Biochemist: The target is small ribosomal subunit protein bS6, from Bacteria candidate phyla.

Target sequence: MKKYELMVIYEPALKEEGVKKEISLLKEKISSLKASIVKEDYWGIKDLAYEMEKNTSGYYNLLHVELNPDQINEITLFLRRHKSGVLRFLLTEI

Starting minibinder: QSRFEKALAKFKKMIAENKNGDLKEPLKEFKREVRDLLKSENLKSDKRELRKFLRELYMLFASLPIDDDEDDDEAREEIKDILKEVRKKIQ

All structures and binding effects here are computed and would need confirming at the bench.

Does I15R+I66K send binding up, down, or leave it flat?

Structural biologist: Binder Ile15 rests against target Tyr50, with a backbone hydrogen bond, while Ile66 grazes target Arg88. Predicted binding is flat, so the start remains the working design. Arg15 keeps the packing without the bond, and Lys66 brings a like charge near target Arg80. New packing elsewhere may compensate.

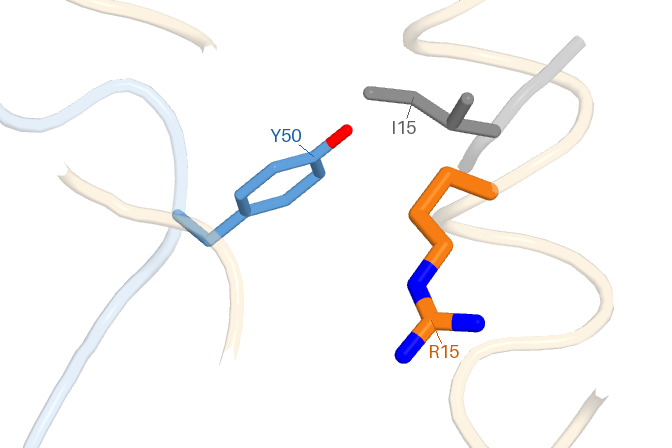
I15R beside target Tyr50, with the old side chain gray, the new orange and target residues blue. Here and below, any dashes link polar atoms that lie close in one sampled model; the text goes by what most predictions agree on, which may be fewer bonds.

Biochemist: How does A16V+R55K compare with the working design?

Structural biologist: Ala16 brushes target Tyr50, and Arg55 has a salt bridge to target Asp41 and packing against target Trp43. Predicted affinity matches closely, so neither mutation stays. Val16 remains peripheral, and Lys55 keeps only the packing, suggesting that bridge is dispensable.

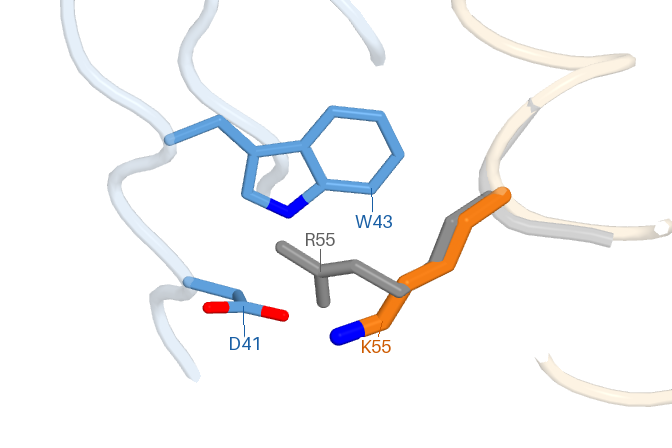
R55K with target Asp41 and Trp43.

Biochemist: Does L23Q+F30A enhance affinity?

Structural biologist: Both positions lie in binder helix 2, without steady target contact. Predicted affinity is enhanced, making this the working design. The new residues also stay off the interface, but binder Lys19 and Ser63 now engage target Tyr50. The helices may settle differently, though direct contacts don't explain the gain.

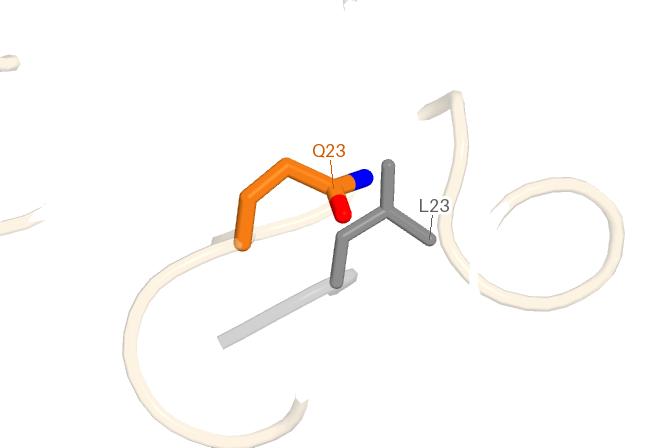
L23Q, with no target residue near enough to draw.

Biochemist: Does A16K+D72R improve binding, or is it a liability?

Structural biologist: Neither Ala16 in helix 1 nor Asp72 in helix 4 now contacts the target steadily. The pair improves predicted binding and carries forward. Lys16 lies against target Tyr50, Arg72 finds no steady partner, and binder Lys80 gains a salt bridge to target Glu93. Lysine's long chain plausibly suits the aromatic ring, but neither mutation is tested alone.

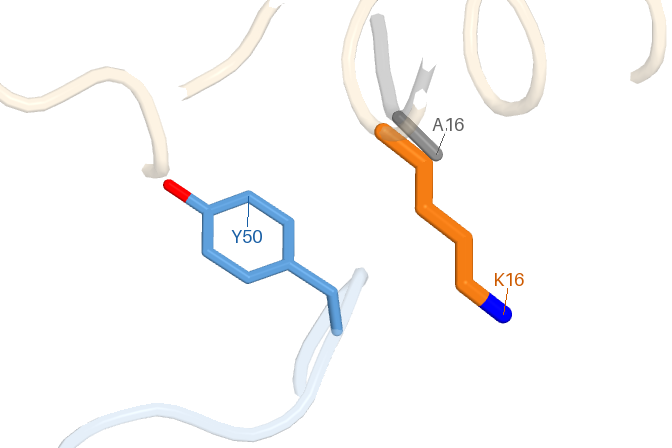
A16K beside target Tyr50.

Biochemist: Up, down, or flat for F61V+D68W?

Structural biologist: Phe61 in helix 3 skims target Leu90, and loop residue Asp68 leans on target Arg80. Predicted binding goes sharply down. Val61 loses contact, while Trp68 spreads over target Arg80 and Val86 through Phe89. Binder Lys12 and Lys19 let go of target Ala49 and Tyr50. Tryptophan may tilt the binder, or losing phenylalanine may loosen its core.

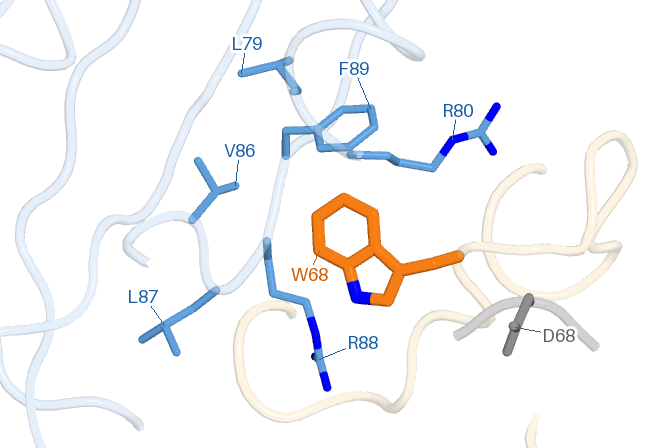
D68W, with the old binder overlaid on the new pose, near target Leu79, Arg80 and Val86 through Phe89.

Biochemist: How does S63W+L64E measure up?

Structural biologist: Ser63, ending helix 3, makes backbone hydrogen bonds with target Tyr50 and Arg88, which binder Leu64 only brushes. The variant is predicted to fall far short. The binder shifts, those bonds vanish, and both new residues make only glancing contact. Tryptophan may be too large here, although glutamate could share the blame.

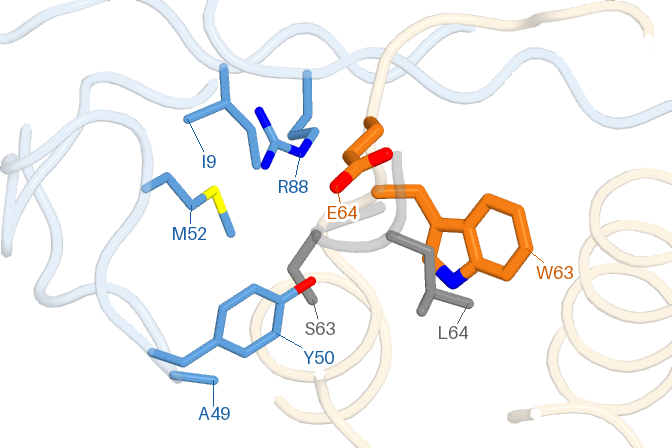
S63W+L64E among target Ile9, Ala49, Tyr50, Met52 and Arg88.

Biochemist: Is affinity enhanced with K19R+S63Y?

Structural biologist: Loop residue Lys19 rests on target Tyr50, and Ser63 has those backbone bonds. Predicted affinity is greatly diminished. Arg19 keeps its contact, while Tyr63 trades the bonds for packing along target Leu48, Ala49, Tyr50 and Met52. Binder Ala62 leaves target Leu90, so the ring may wedge the surfaces apart.

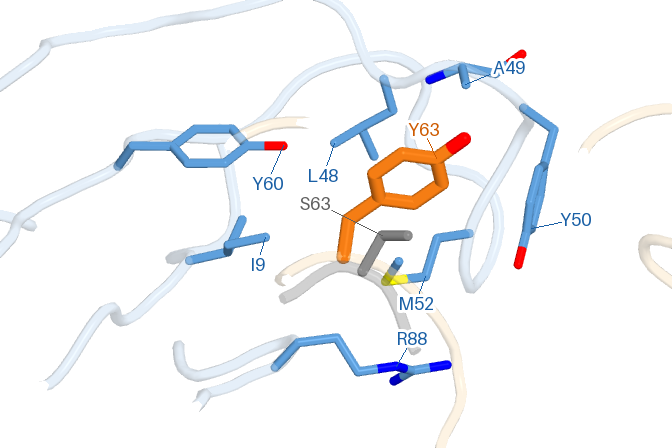
S63Y near target Leu48, Ala49, Tyr50, Met52 and Arg88.

Biochemist: Is I15V+S63D an improvement or a liability?

Structural biologist: Ile15 and Ser63 both engage target Tyr50, with Ser63 also bonding to target Arg88. It's a large predicted liability. The shorter Val15 loses contact, and Asp63 loses the bonds. Aspartate is fairly small, so position 63 may need serine's particular fit, though each replacement comes with a second mutation.

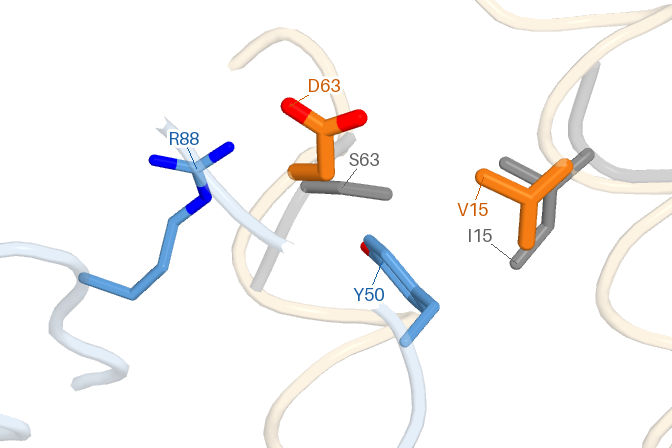
I15V+S63D, with the old binder overlaid on the new pose, beside target Tyr50 and Arg88.

Biochemist: Which way does K19R+A62I move binding?

Structural biologist: Lys19 meets target Tyr50, and Ala62 in helix 3 sits against target Met7 and Leu90. Modelled binding drops steeply. Arg19 holds its contact and Ile62 adds target Ile9, Arg88 and Phe89, but binder Ser63 loses its bond to target Arg88. The branched side chain probably crowds the target's sheet, though K19R could contribute.

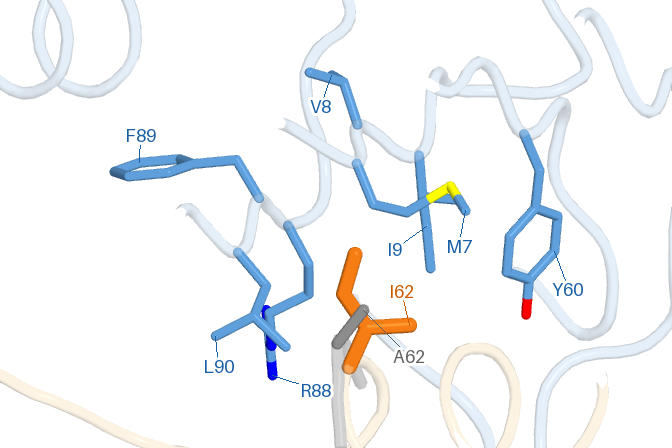
A62I facing target Met7, Ile9, Arg88, Phe89 and Leu90.

Biochemist: Where does M59R+R76P stand against the working design?

Structural biologist: Met59 in helix 3 nestles among target Trp43, Lys46 and Tyr60, while Arg76 in helix 4 sits near the like-charged target Arg80. Predicted affinity is much the same, so nothing is adopted. Arg59 gives up target Trp43 but hydrogen-bonds to the backbone of target Asp47. Pro76 has no steady contact, and reduced repulsion may offset proline's cost to the helix.

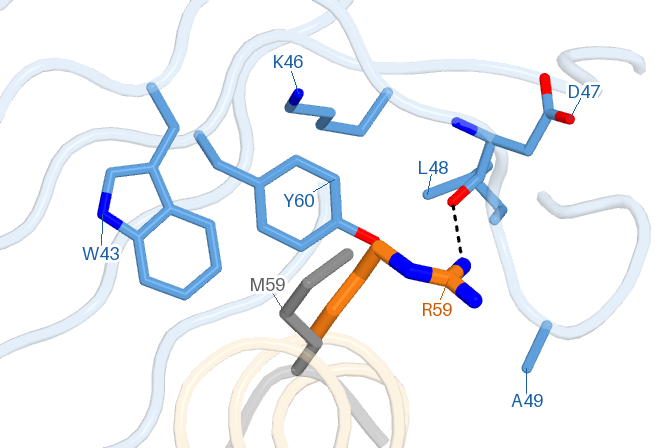
M59R with target Trp43, Lys46, Asp47 and Tyr60.

Biochemist: Does Y58W+L64Y show enhanced affinity?

Structural biologist: Tyr58 in helix 3 covers target Glu5, Met7, Leu62 and Leu90 and hydrogen-bonds to target Thr92. Binder Leu64 is peripheral. Computed affinity is much diminished. Trp58 packs broadly and bonds to target Glu5, while Tyr64 stays peripheral. However, binder Ala62 loses target Leu90 and Ser63 loses its bond to target Arg88, so the larger ring may displace the helix.

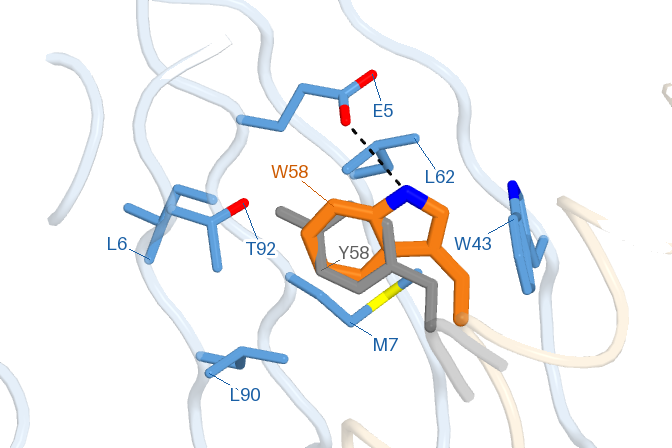
Y58W over target Glu5, Met7, Trp43, Leu90 and Thr92.

Biochemist: Does L64M+D68Y help or hurt?

Structural biologist: Leu64 grazes target Tyr50 and Arg88, and Asp68 touches target Arg80. The pair is predicted neutral and isn't kept. Met64 stays marginal, while Tyr68 meets target Thr76 and Phe89 and bonds to the backbone of target Leu91. This loop can apparently accommodate an aromatic ring, with lost contacts elsewhere perhaps cancelling any benefit.

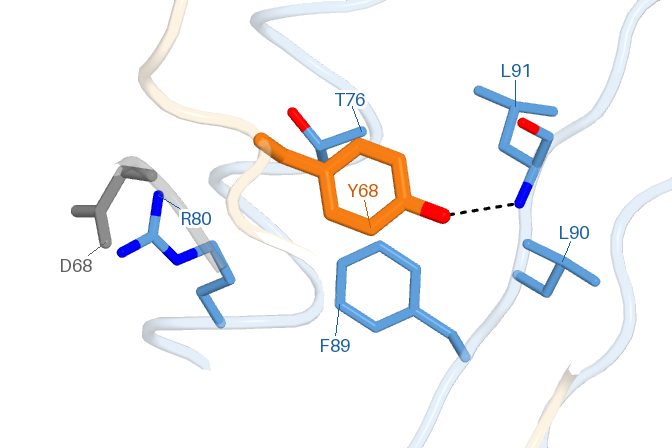
D68Y near target Thr76, Arg80, Phe89 and Leu91.

Biochemist: Up, down, or flat with N20Y+Y58K?

Structural biologist: Loop residue Asn20 has no steady target contact, and Tyr58 covers that patch around target Glu5. Predicted binding goes up, and this becomes the working design. Tyr20 stays off the interface, while Lys58 forms a salt bridge with target Glu5 and lies along target Trp43. A slender cation plausibly suits an acid beside an aromatic ring, although Tyr20 could help indirectly.

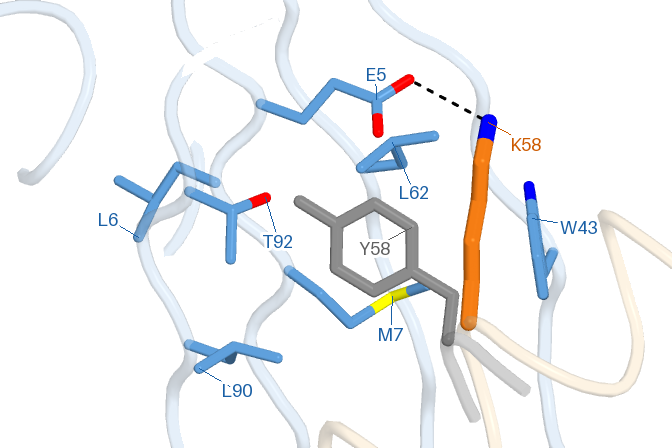
Y58K with target Glu5, Met7, Trp43, Leu90 and Thr92.

Biochemist: How does A62N+R76P compare?

Structural biologist: Ala62 now rests on target Met7, and Arg76 skims target Leu91. The prediction falls far below the working design. Pro76 loses contact. Asn62 adds packing and a bond to the backbone of target Leu90, but binder Ser63 again loses its bond to target Arg88. Since R76P appeared in a neutral pair, crowding at position 62 seems the likelier cause.

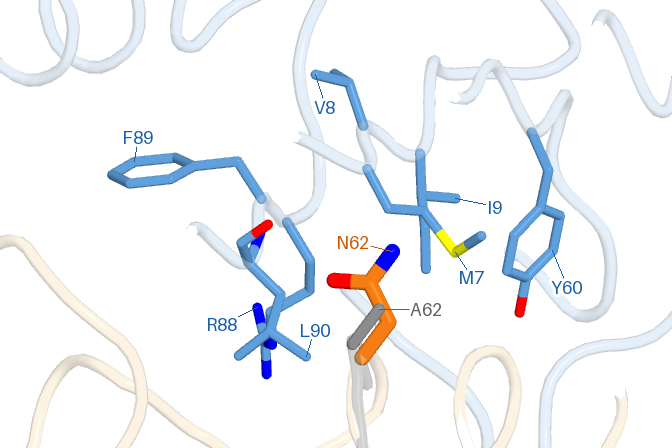
A62N facing target Met7, Ile9, Arg88 and Leu90.

Biochemist: Does K80R+K84R raise affinity?

Structural biologist: In helix 4, Lys80 forms a salt bridge with target Glu93, and Lys84 has no steady partner. Predicted affinity is comparable, so both lysines stay. Arg80 retains only packing, while Arg84 takes over the bridge and engages target Ile94. It looks like an even exchange.

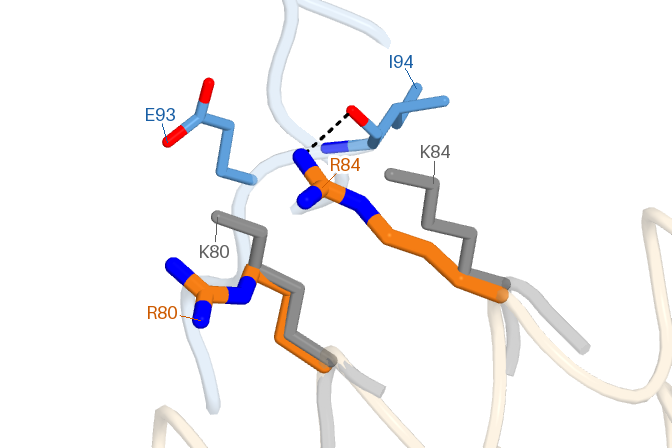
K80R+K84R beside target Glu93 and Ile94.

Biochemist: Is K19P+L54R a benefit or a liability?

Structural biologist: Lys19 touches target Tyr50, while Leu54 in helix 3 lacks steady contact. The predicted effect is neutral, and the working design stands. Pro19 preserves the packing, suggesting charge is unnecessary there. Arg54 pairs with target Glu5 as binder Arg87 loses that bridge, probably just swapping partners.

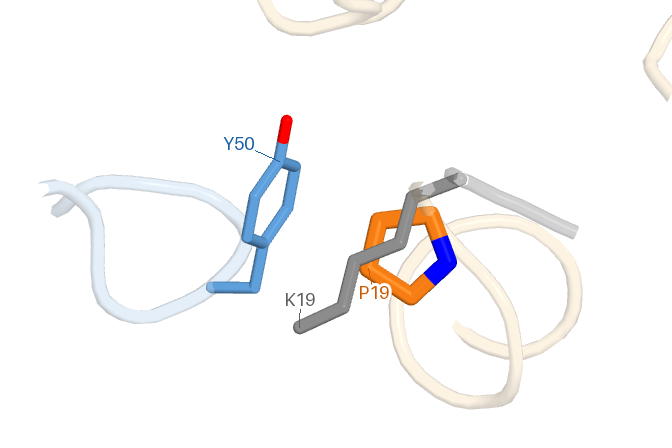
K19P beside target Tyr50.

Biochemist: What direction does binding take with L64I+K80L?

Structural biologist: Leu64 brushes target Tyr50 and Arg88, and Lys80 pairs with target Glu93. Predicted binding goes down. Ile64 remains marginal, and Leu80 touches target Thr92 and Glu93 without a bridge. Some neutral variants also lose that bridge, so the accompanying loss of binder Ile15 and Lys58 packing, on target Tyr50 and Trp43 respectively, may matter too.

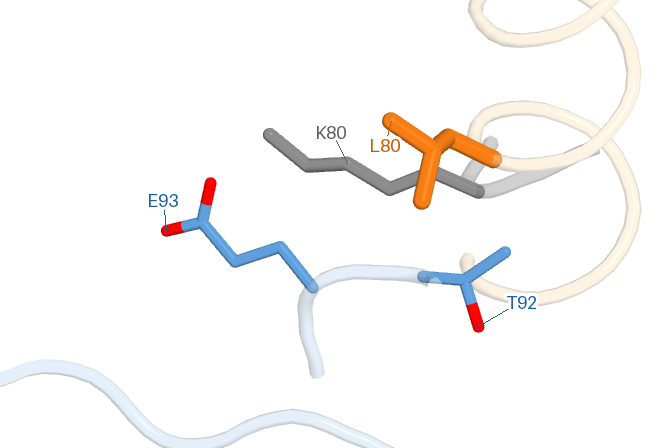
K80L with target Thr92 and Glu93.

Biochemist: How does D68E+K84R fare against the working design?

Structural biologist: Asp68 now lightly touches target Asn73, Thr76 and Arg80, and Lys84 has no steady partner. Predicted affinity matches closely, so neither mutation is kept. Glu68 rests against target Arg80, and Arg84 again takes the target Glu93 bridge from binder Lys80, apparently for no net gain.

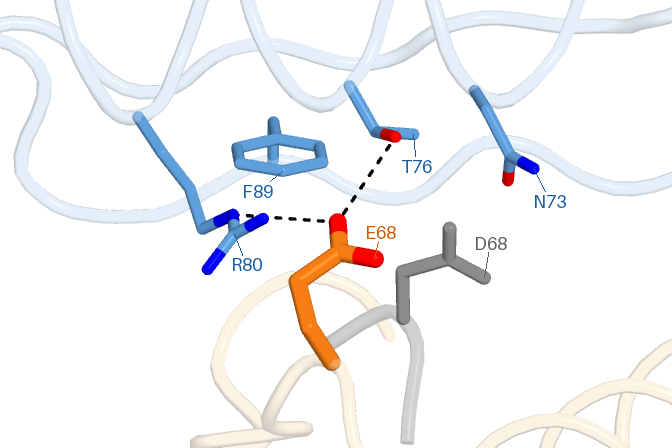
D68E near target Asn73, Thr76, Arg80 and Phe89.

Biochemist: Which design is best overall?

Structural biologist: The one combining L23Q+F30A, A16K+D72R and N20Y+Y58K, which is predicted to bind far better than the start, with a confidently modelled interface.

Final sequence: QSRFEKALAKFKKMIKENKYGDQKEPLKEAKREVRDLLKSENLKSDKRELRKFLRELKMLFASLPIDDDEDRDEAREEIKDILKEVRKKIQ

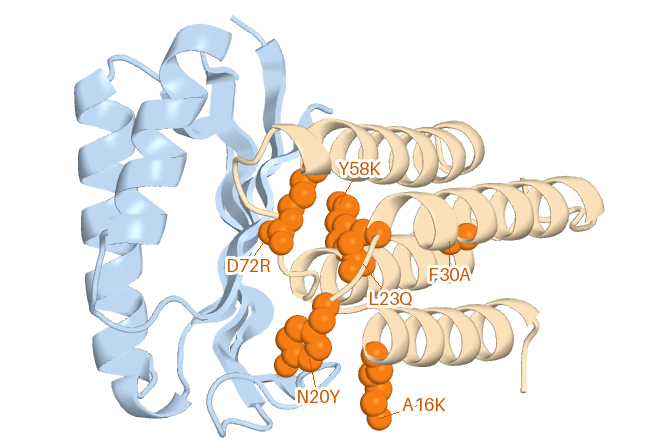
The final complex, with the target pale blue, the binder pale orange and side chains that differ from the start as orange spheres.

Biochemist: What does this target want from a binder?

Structural biologist: The predictions favor hydrocarbon packing around the target's loop, with binder Ile15, Lys16 and Lys19 on target Tyr50 and Lys12 on target Ala49. Long side chains at binder Arg55, Lys58 and Met59 cover target Trp43, and hydrophobic Ile79 meets target Leu90. Positive charges suit the acidic strands, where binder Lys58 and Arg87 pair with target Glu5, and Lys80 with target Glu93. Further cations nearby tend merely to exchange bridges.

The predictions also favor keeping binder Ala62 and Ser63, small residues that appear to let the backbone approach target Tyr50 and Arg88. They argue against enlarging either and, more tentatively, against tryptophan at binder positions 58 or 68, even when the larger side chain adds contacts.